A lone histidine sits among threonines and acidic side chains at the binding site considered here, a stretch of β-strands and adjoining loops on the sHSP domain of small heat shock protein 21 from Candida albicans.

Target sequence: KYFVGFDDNVKTTEESDKYVVSYDQENLSPDEVNVDFDKQENELIITVTQETEKDGTKKSSTFHSNLKFEKPVNFDDISAEIGEQGVQVTLPKVHADHEKIVNIPIS

Starting minibinder: DRRRRILRRNFFREAYLLIYRISRRLRKEFGFSEEEVREVEQILEGYAQELWELIARVYDALNQ

The two are predicted to dock like this:
Amino acid sequence: KYFVGFDDNVKTTEESDKYVVSYDQENLSPDEVNVDFDKQENELIITVTQETEKDGTKKSSTFHSNLKFEKPVNFDDISAEIGEQGVQVTLPKVHADHEKIVNIPIS
Amino acid sequence: DRRRRILRRNFFREAYLLIYRISRRLRKEFGFSEEEVREVEQILEGYAQELWELIARVYDALNQ
Repeated sequence: KYFVGFDDNVKTTEESDKYVVSYDQENLSPDEVNVDFDKQENELIITVTQETEKDGTKKSSTFHSNLKFEKPVNFDDISAEIGEQGVQVTLPKVHADHEKIVNIPIS
Repeated sequence: DRRRRILRRNFFREAYLLIYRISRRLRKEFGFSEEEVREVEQILEGYAQELWELIARVYDALNQ
């Protein structure tokens, strides 16, 4: 029978210029992970689907997490990496610069 | 079987994106509480698992 779980393994860190989201699971395959971003809601969607076999019976499990961010994310620069310890998603913010005065170039 | 894993991944991505959109509408348009949305999500997730099981059985039969 199938198991469906939620997000206890997700950690979010906010830095001045970005968010970093980690899903911690060893030996995770890219074929088991989806990372999507909803531009309108400014929200990250992580889905992990795995299957195990016990006593000749296949059982599926799914982890799913939605993470909404307060500050706008620059969606063109989002990156995701999978490694030995899981998935890490880096989401740069749109406005990380403290400068209040900008130069207007003349063409 | 790599093809089978990819099929499963794609199926659940589409299923969870649909559930995500339904949940947002229930919350925003129909005023469901977080508890009510969670109950609906659990039901929809159950149906998604049942549908995957059927799809997987057909796939496995065709590839024996």

The binder lays its first helix across the site, while its second helix makes little contact. All structures and effects on binding are computed predictions, not measurements. Each variant is built on the current lead, initially the starting design, and mutations always refer to the binder.

## Variant 1: R4K and R8L

R4K and R8L replace first-helix arginines that form salt bridges with target E51. R4 also lies near the like charge of target K58, and R8 rests on T49. The predicted grip stays about as it was, and the lead is unchanged. K4 has no steady partner, while L8 lies against target T49 and E51. The lost salt bridges appear dispensable, perhaps because binder R5 finds new contacts nearby.

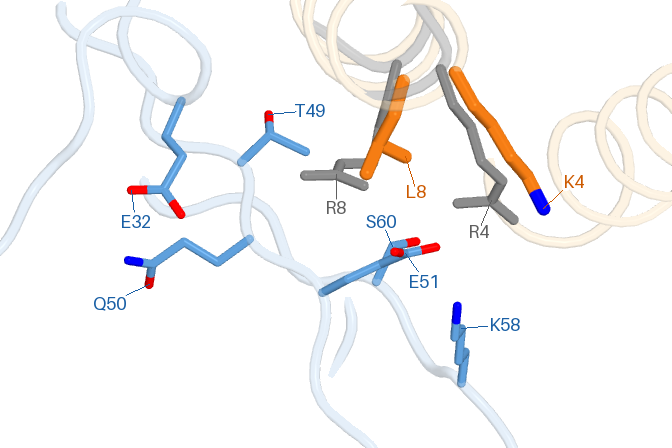
R8L and R4K near target T49, E51 and K58, with old side chains in gray, new ones in orange and target residues in blue. In every panel, a dashed line is a polar contact in that particular model; a bond that most other predictions lack is treated as absent in the text.

## Variant 2: Y16F, L17F and K28R

These mutations fall in the first helix, where Y16 touches target T47, T62 and H64, L17 meets D36 and I45, and K28 pairs with E41. Engineered into the current lead, they loosen predicted binding and are dropped. The binder cannot be placed reliably, so contacts do not reveal which mutation is responsible.

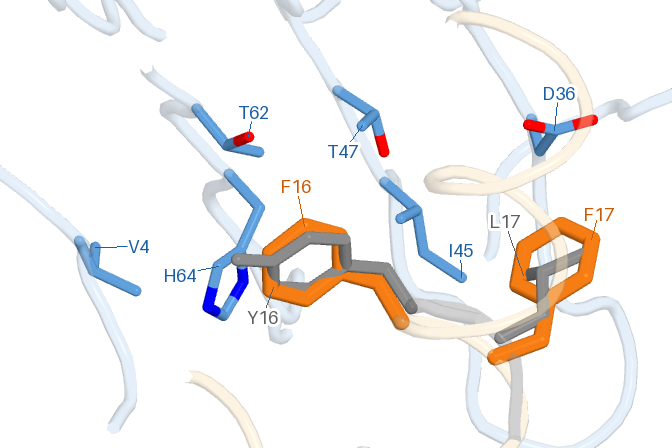
Y16F and L17F beside target D36, I45, T47, T62 and H64.

## Variant 3: Y16Q and D60N

Y16Q removes the ring lying on target T47, T62 and H64, and D60N alters a second-helix residue with no steady contact. According to the structural model, binding is essentially unaffected, and neither is kept. Q16 still touches target T47 and hydrogen-bonds to H64, which may compensate for the ring. N60 remains unengaged.

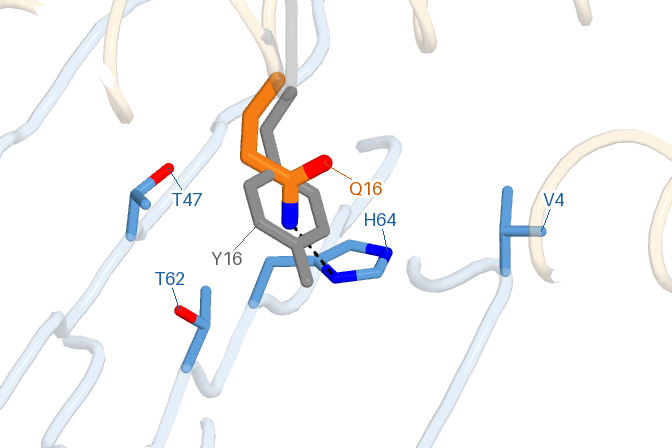
Y16Q beside target T47, T62 and H64.

## Variant 4: R9L

R9L replaces a first-helix arginine that runs along target D31 to N34, forms a salt bridge with D31 and hydrogen-bonds to the P30 backbone. The mutation is expected to impair binding and is discarded. No dependable binding geometry emerges. Leucine is shorter and cannot donate side-chain hydrogen bonds, so it probably fails to anchor this acidic loop.

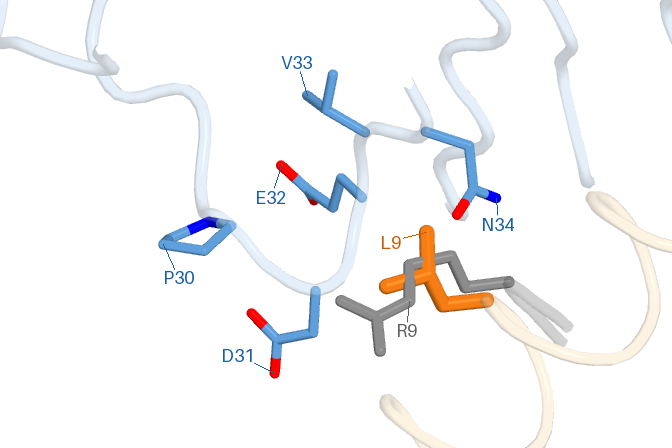
R9L beside target P30 to N34.

## Variant 5: R8F, Y16F and E45I

R8F changes the residue facing target T49 and E51, Y16F the one over T47, T62 and H64, and E45I a second-helix residue without a steady partner. The model reports largely unaltered binding, and the lead stands. F8 spreads across target T49, Q50, E51 and S60, F16 keeps the tyrosine's neighbors, and I45 reaches V4 and F6. Contacts lost by binder R2 and R9 may offset this added packing.

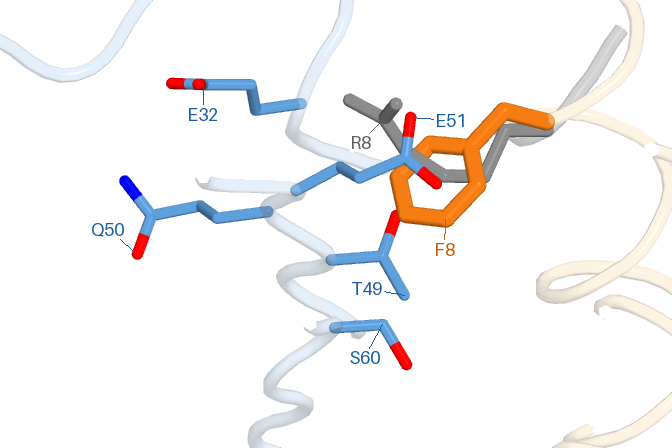
R8F beside target T49, Q50, E51 and S60.

## Variant 6: Y16F

Alone, Y16F removes only the hydroxyl from the ring over target T47, T62 and H64. Predicted affinity hardly moves, and the lead keeps tyrosine. F16 touches the same residues, suggesting that the hydroxyl contributes little in this arrangement.

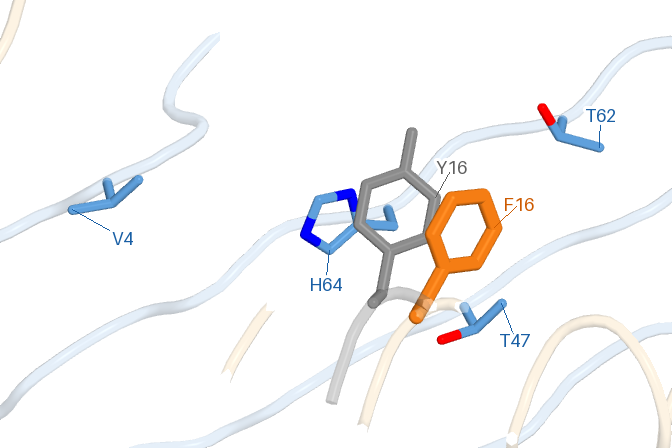
Y16F beside target T47, T62 and H64.

## Variant 7: R24H, E45Y and Q49A

The binder is altered at R24, which pairs with target D38 and touches E41, at the unengaged E45, and at Q49, which hydrogen-bonds to target T62. Its modelled grip stays much the same, and nothing is carried forward. H24 hydrogen-bonds to target E43 and Y45 to H64, while A49 touches Y2. These gains may balance the losses, which include the salt bridges of binder R24 and K28.

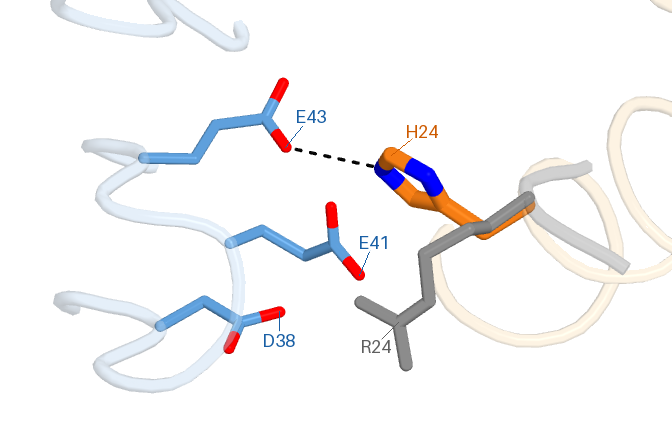
R24H beside target D38, E41 and E43.

## Variant 8: R8H and E45A

R8H replaces the arginine on target T49 and E51, and E45A trims a glutamate with no steady contact. Together they tighten predicted binding, and this variant becomes the current lead. H8 still touches target T49 and E51 and adds a hydrogen bond to S60, while A45 rests on V4. A compact polar ring may suit this hydroxyl-rich patch, and alanine the nonpolar valine, but neither mutation is tested alone.

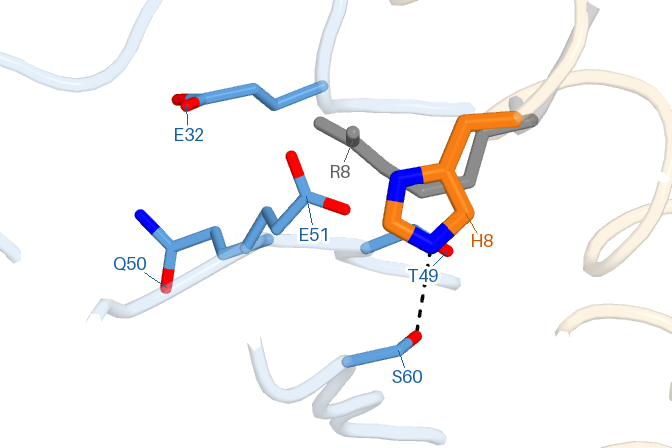
R8H beside target T49, E51 and S60.

## Variant 9: E41Q, A45V and Q49D

These mutations lie in the second helix. Binder E41 has no steady partner, A45 touches target V4, and Q49 now touches target Y2 and hydrogen-bonds to S60. According to the structural model, binding increases, and all three enter the lead. None of the new residues holds a steady contact, although binder F12 gains target S60. The contacts do not explain the improvement.

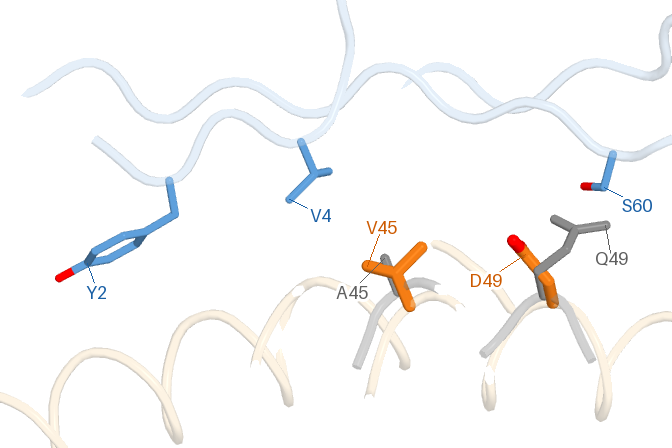
Q49D and A45V near target Y2, V4 and S60.

## Variant 10: F12H

F12H puts a polar ring in place of the first-helix phenylalanine resting on target T49 and S60. It is predicted to impair binding and is not kept. H12 touches target T49 and T62, while binder R2 and I6 lose their packing against D31, and H8 against S60. The larger, nonpolar ring probably covers the strand surface better.

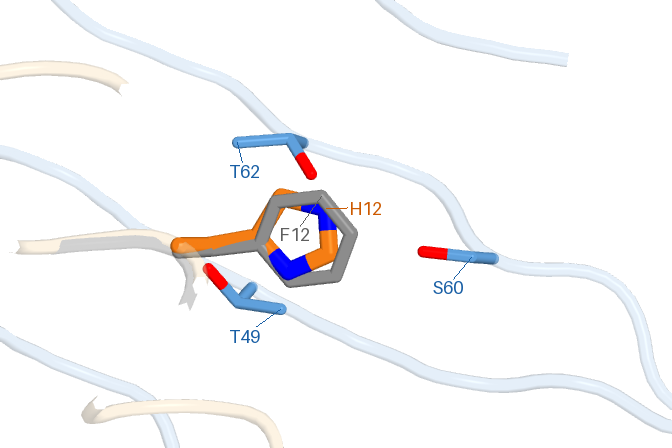
F12H beside target T49, S60 and T62.

## Variant 11: W52T

W52T shrinks a second-helix tryptophan that only grazes target S60. The model returns improved binding, and the variant becomes the current lead. T52 merely brushes target T49, S60 and T62, but binder F12 moves off S60 and onto T47 and T62. Removing the bulky indole may let the phenylalanine settle against the strands.

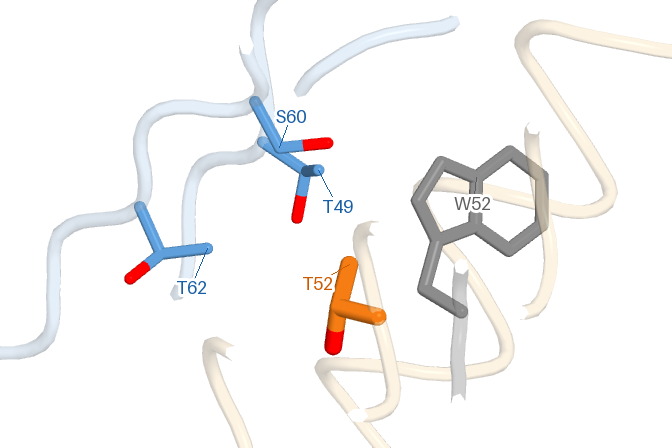
W52T near target T49, S60 and T62.

## Variant 12: R9T

R9T shortens the residue that hydrogen-bonds to the target P30 backbone and lies along D31 to N34. Predicted affinity falls sharply, and the lead keeps arginine. The binder's placement is uncertain. Threonine, like leucine, presumably lacks the reach and charge that this loop favors.

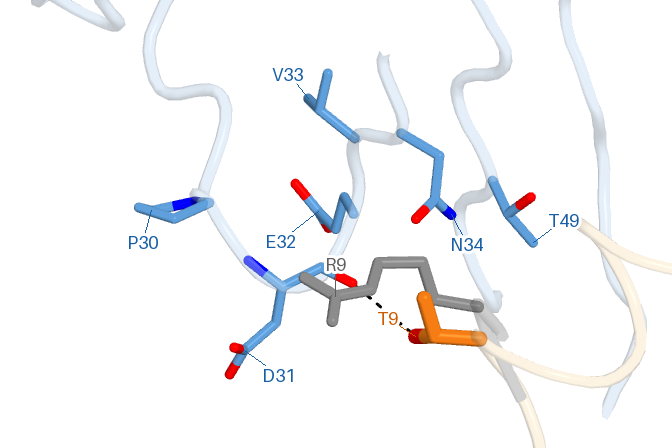
R9T beside target P30 to N34 and T49.

## Variant 13: F12H

The binder is again altered by F12H, now with T52 present and F12 lying on target T47, T62 and H64. Its predicted grip loosens greatly, and the mutation is rejected. H12 hydrogen-bonds to target T49 and T62, while binder Y16 loses I45 and T47. Hydrogen bonds at this position seem a poor substitute for nonpolar packing.

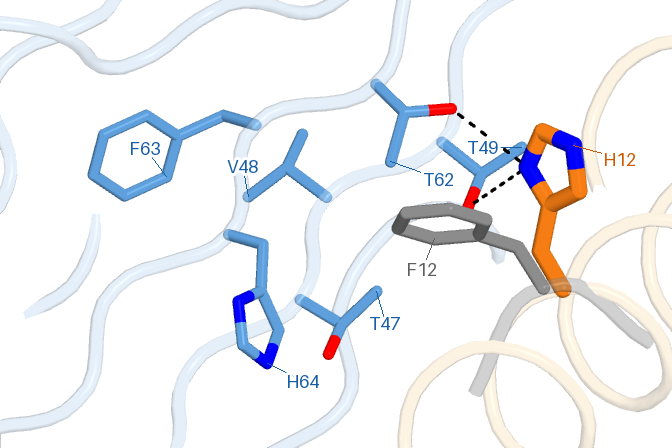
F12H beside target T47, T49, T62 and H64.

## Variant 14: Y16F and E50R

Y16F alters a tyrosine that now touches target I45, T47 and H64 and hydrogen-bonds to N66, while E50R reverses an unengaged second-helix charge. Introduced into the current lead, the pair greatly loosens predicted binding and is dropped. The binder shifts, placing F16 on target F3, T62 and H64, and R50 finds no steady partner. The hydroxyl, dispensable earlier, may matter now that it reaches target N66, although E50R could also be responsible.

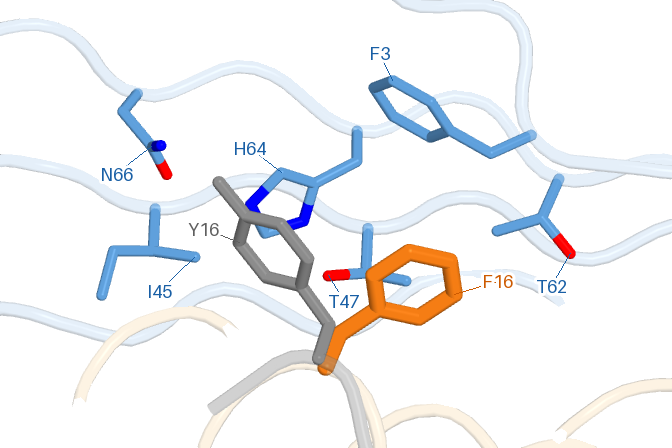
Y16F beside target F3, I45, T47, T62, H64 and N66.

## Variant 15: F12L, L17I and R24N

These mutations replace F12 on target T47, T62 and H64, L17 on I45, and R24 at D38 and E41. According to the model, binding decreases steeply, and the lead stands. No trustworthy arrangement is obtained. Changing side-chain shape and charge along the helix may disturb its fit, but the individual effects cannot be separated.

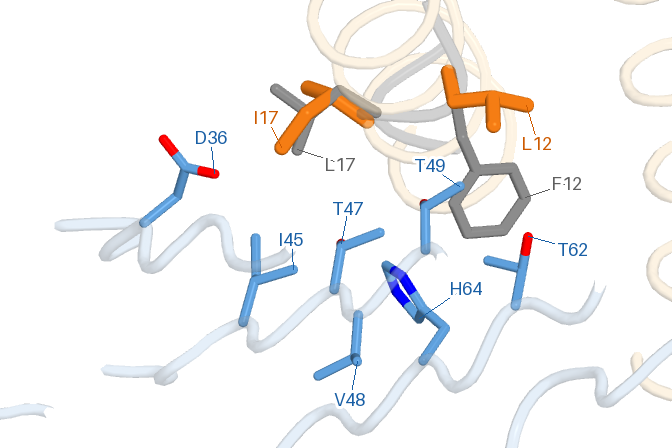
F12L and L17I near target D36, I45, T47, T62 and H64.

## The final design

Variant 11 is the best overall, carrying R8H, E41Q, E45V (by way of alanine), Q49D and W52T. It is predicted to bind far better than the start, with moderate confidence in its interface. In this model, V45 touches target H64 and D49 hydrogen-bonds to target T62.

Final sequence: DRRRRILHRNFFREAYLLIYRISRRLRKEFGFSEEEVREVQQILVGYADELTELIARVYDALNQ

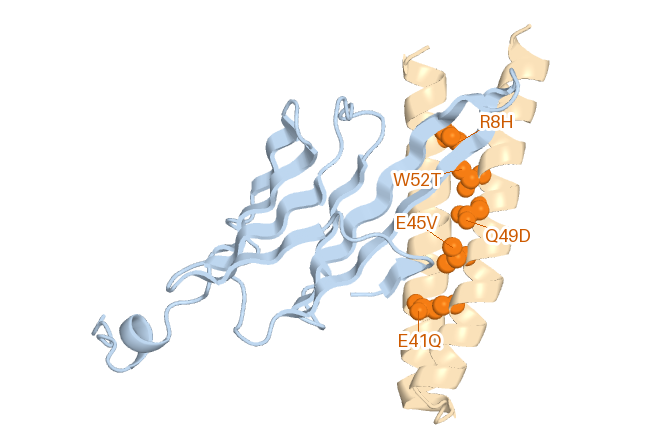
The whole final complex, with the target in pale blue, the binder in pale orange and side chains that differ from the start as orange spheres.

## What the predictions favor

The predictions favor a helix with basic ends and an aromatic middle. The best-supported binder residues are arginine at 9, reaching target P30 to N34, and phenylalanine at 12, covering target T47, T62 and H64. Tyrosine at 16 is the safer choice once it reaches target N66. Binder R13, R24 and K28 pair with target D36, D38 and E41, while L17 and Y20 cover I45, though none is tested alone.

Histidine at 8 and a small nonpolar residue at 45 accompany gains in combination with other mutations, and threonine is preferred to tryptophan at 52. The changes to avoid are a short, uncharged side chain at 9 and a polar ring at 12, even one that adds hydrogen bonds.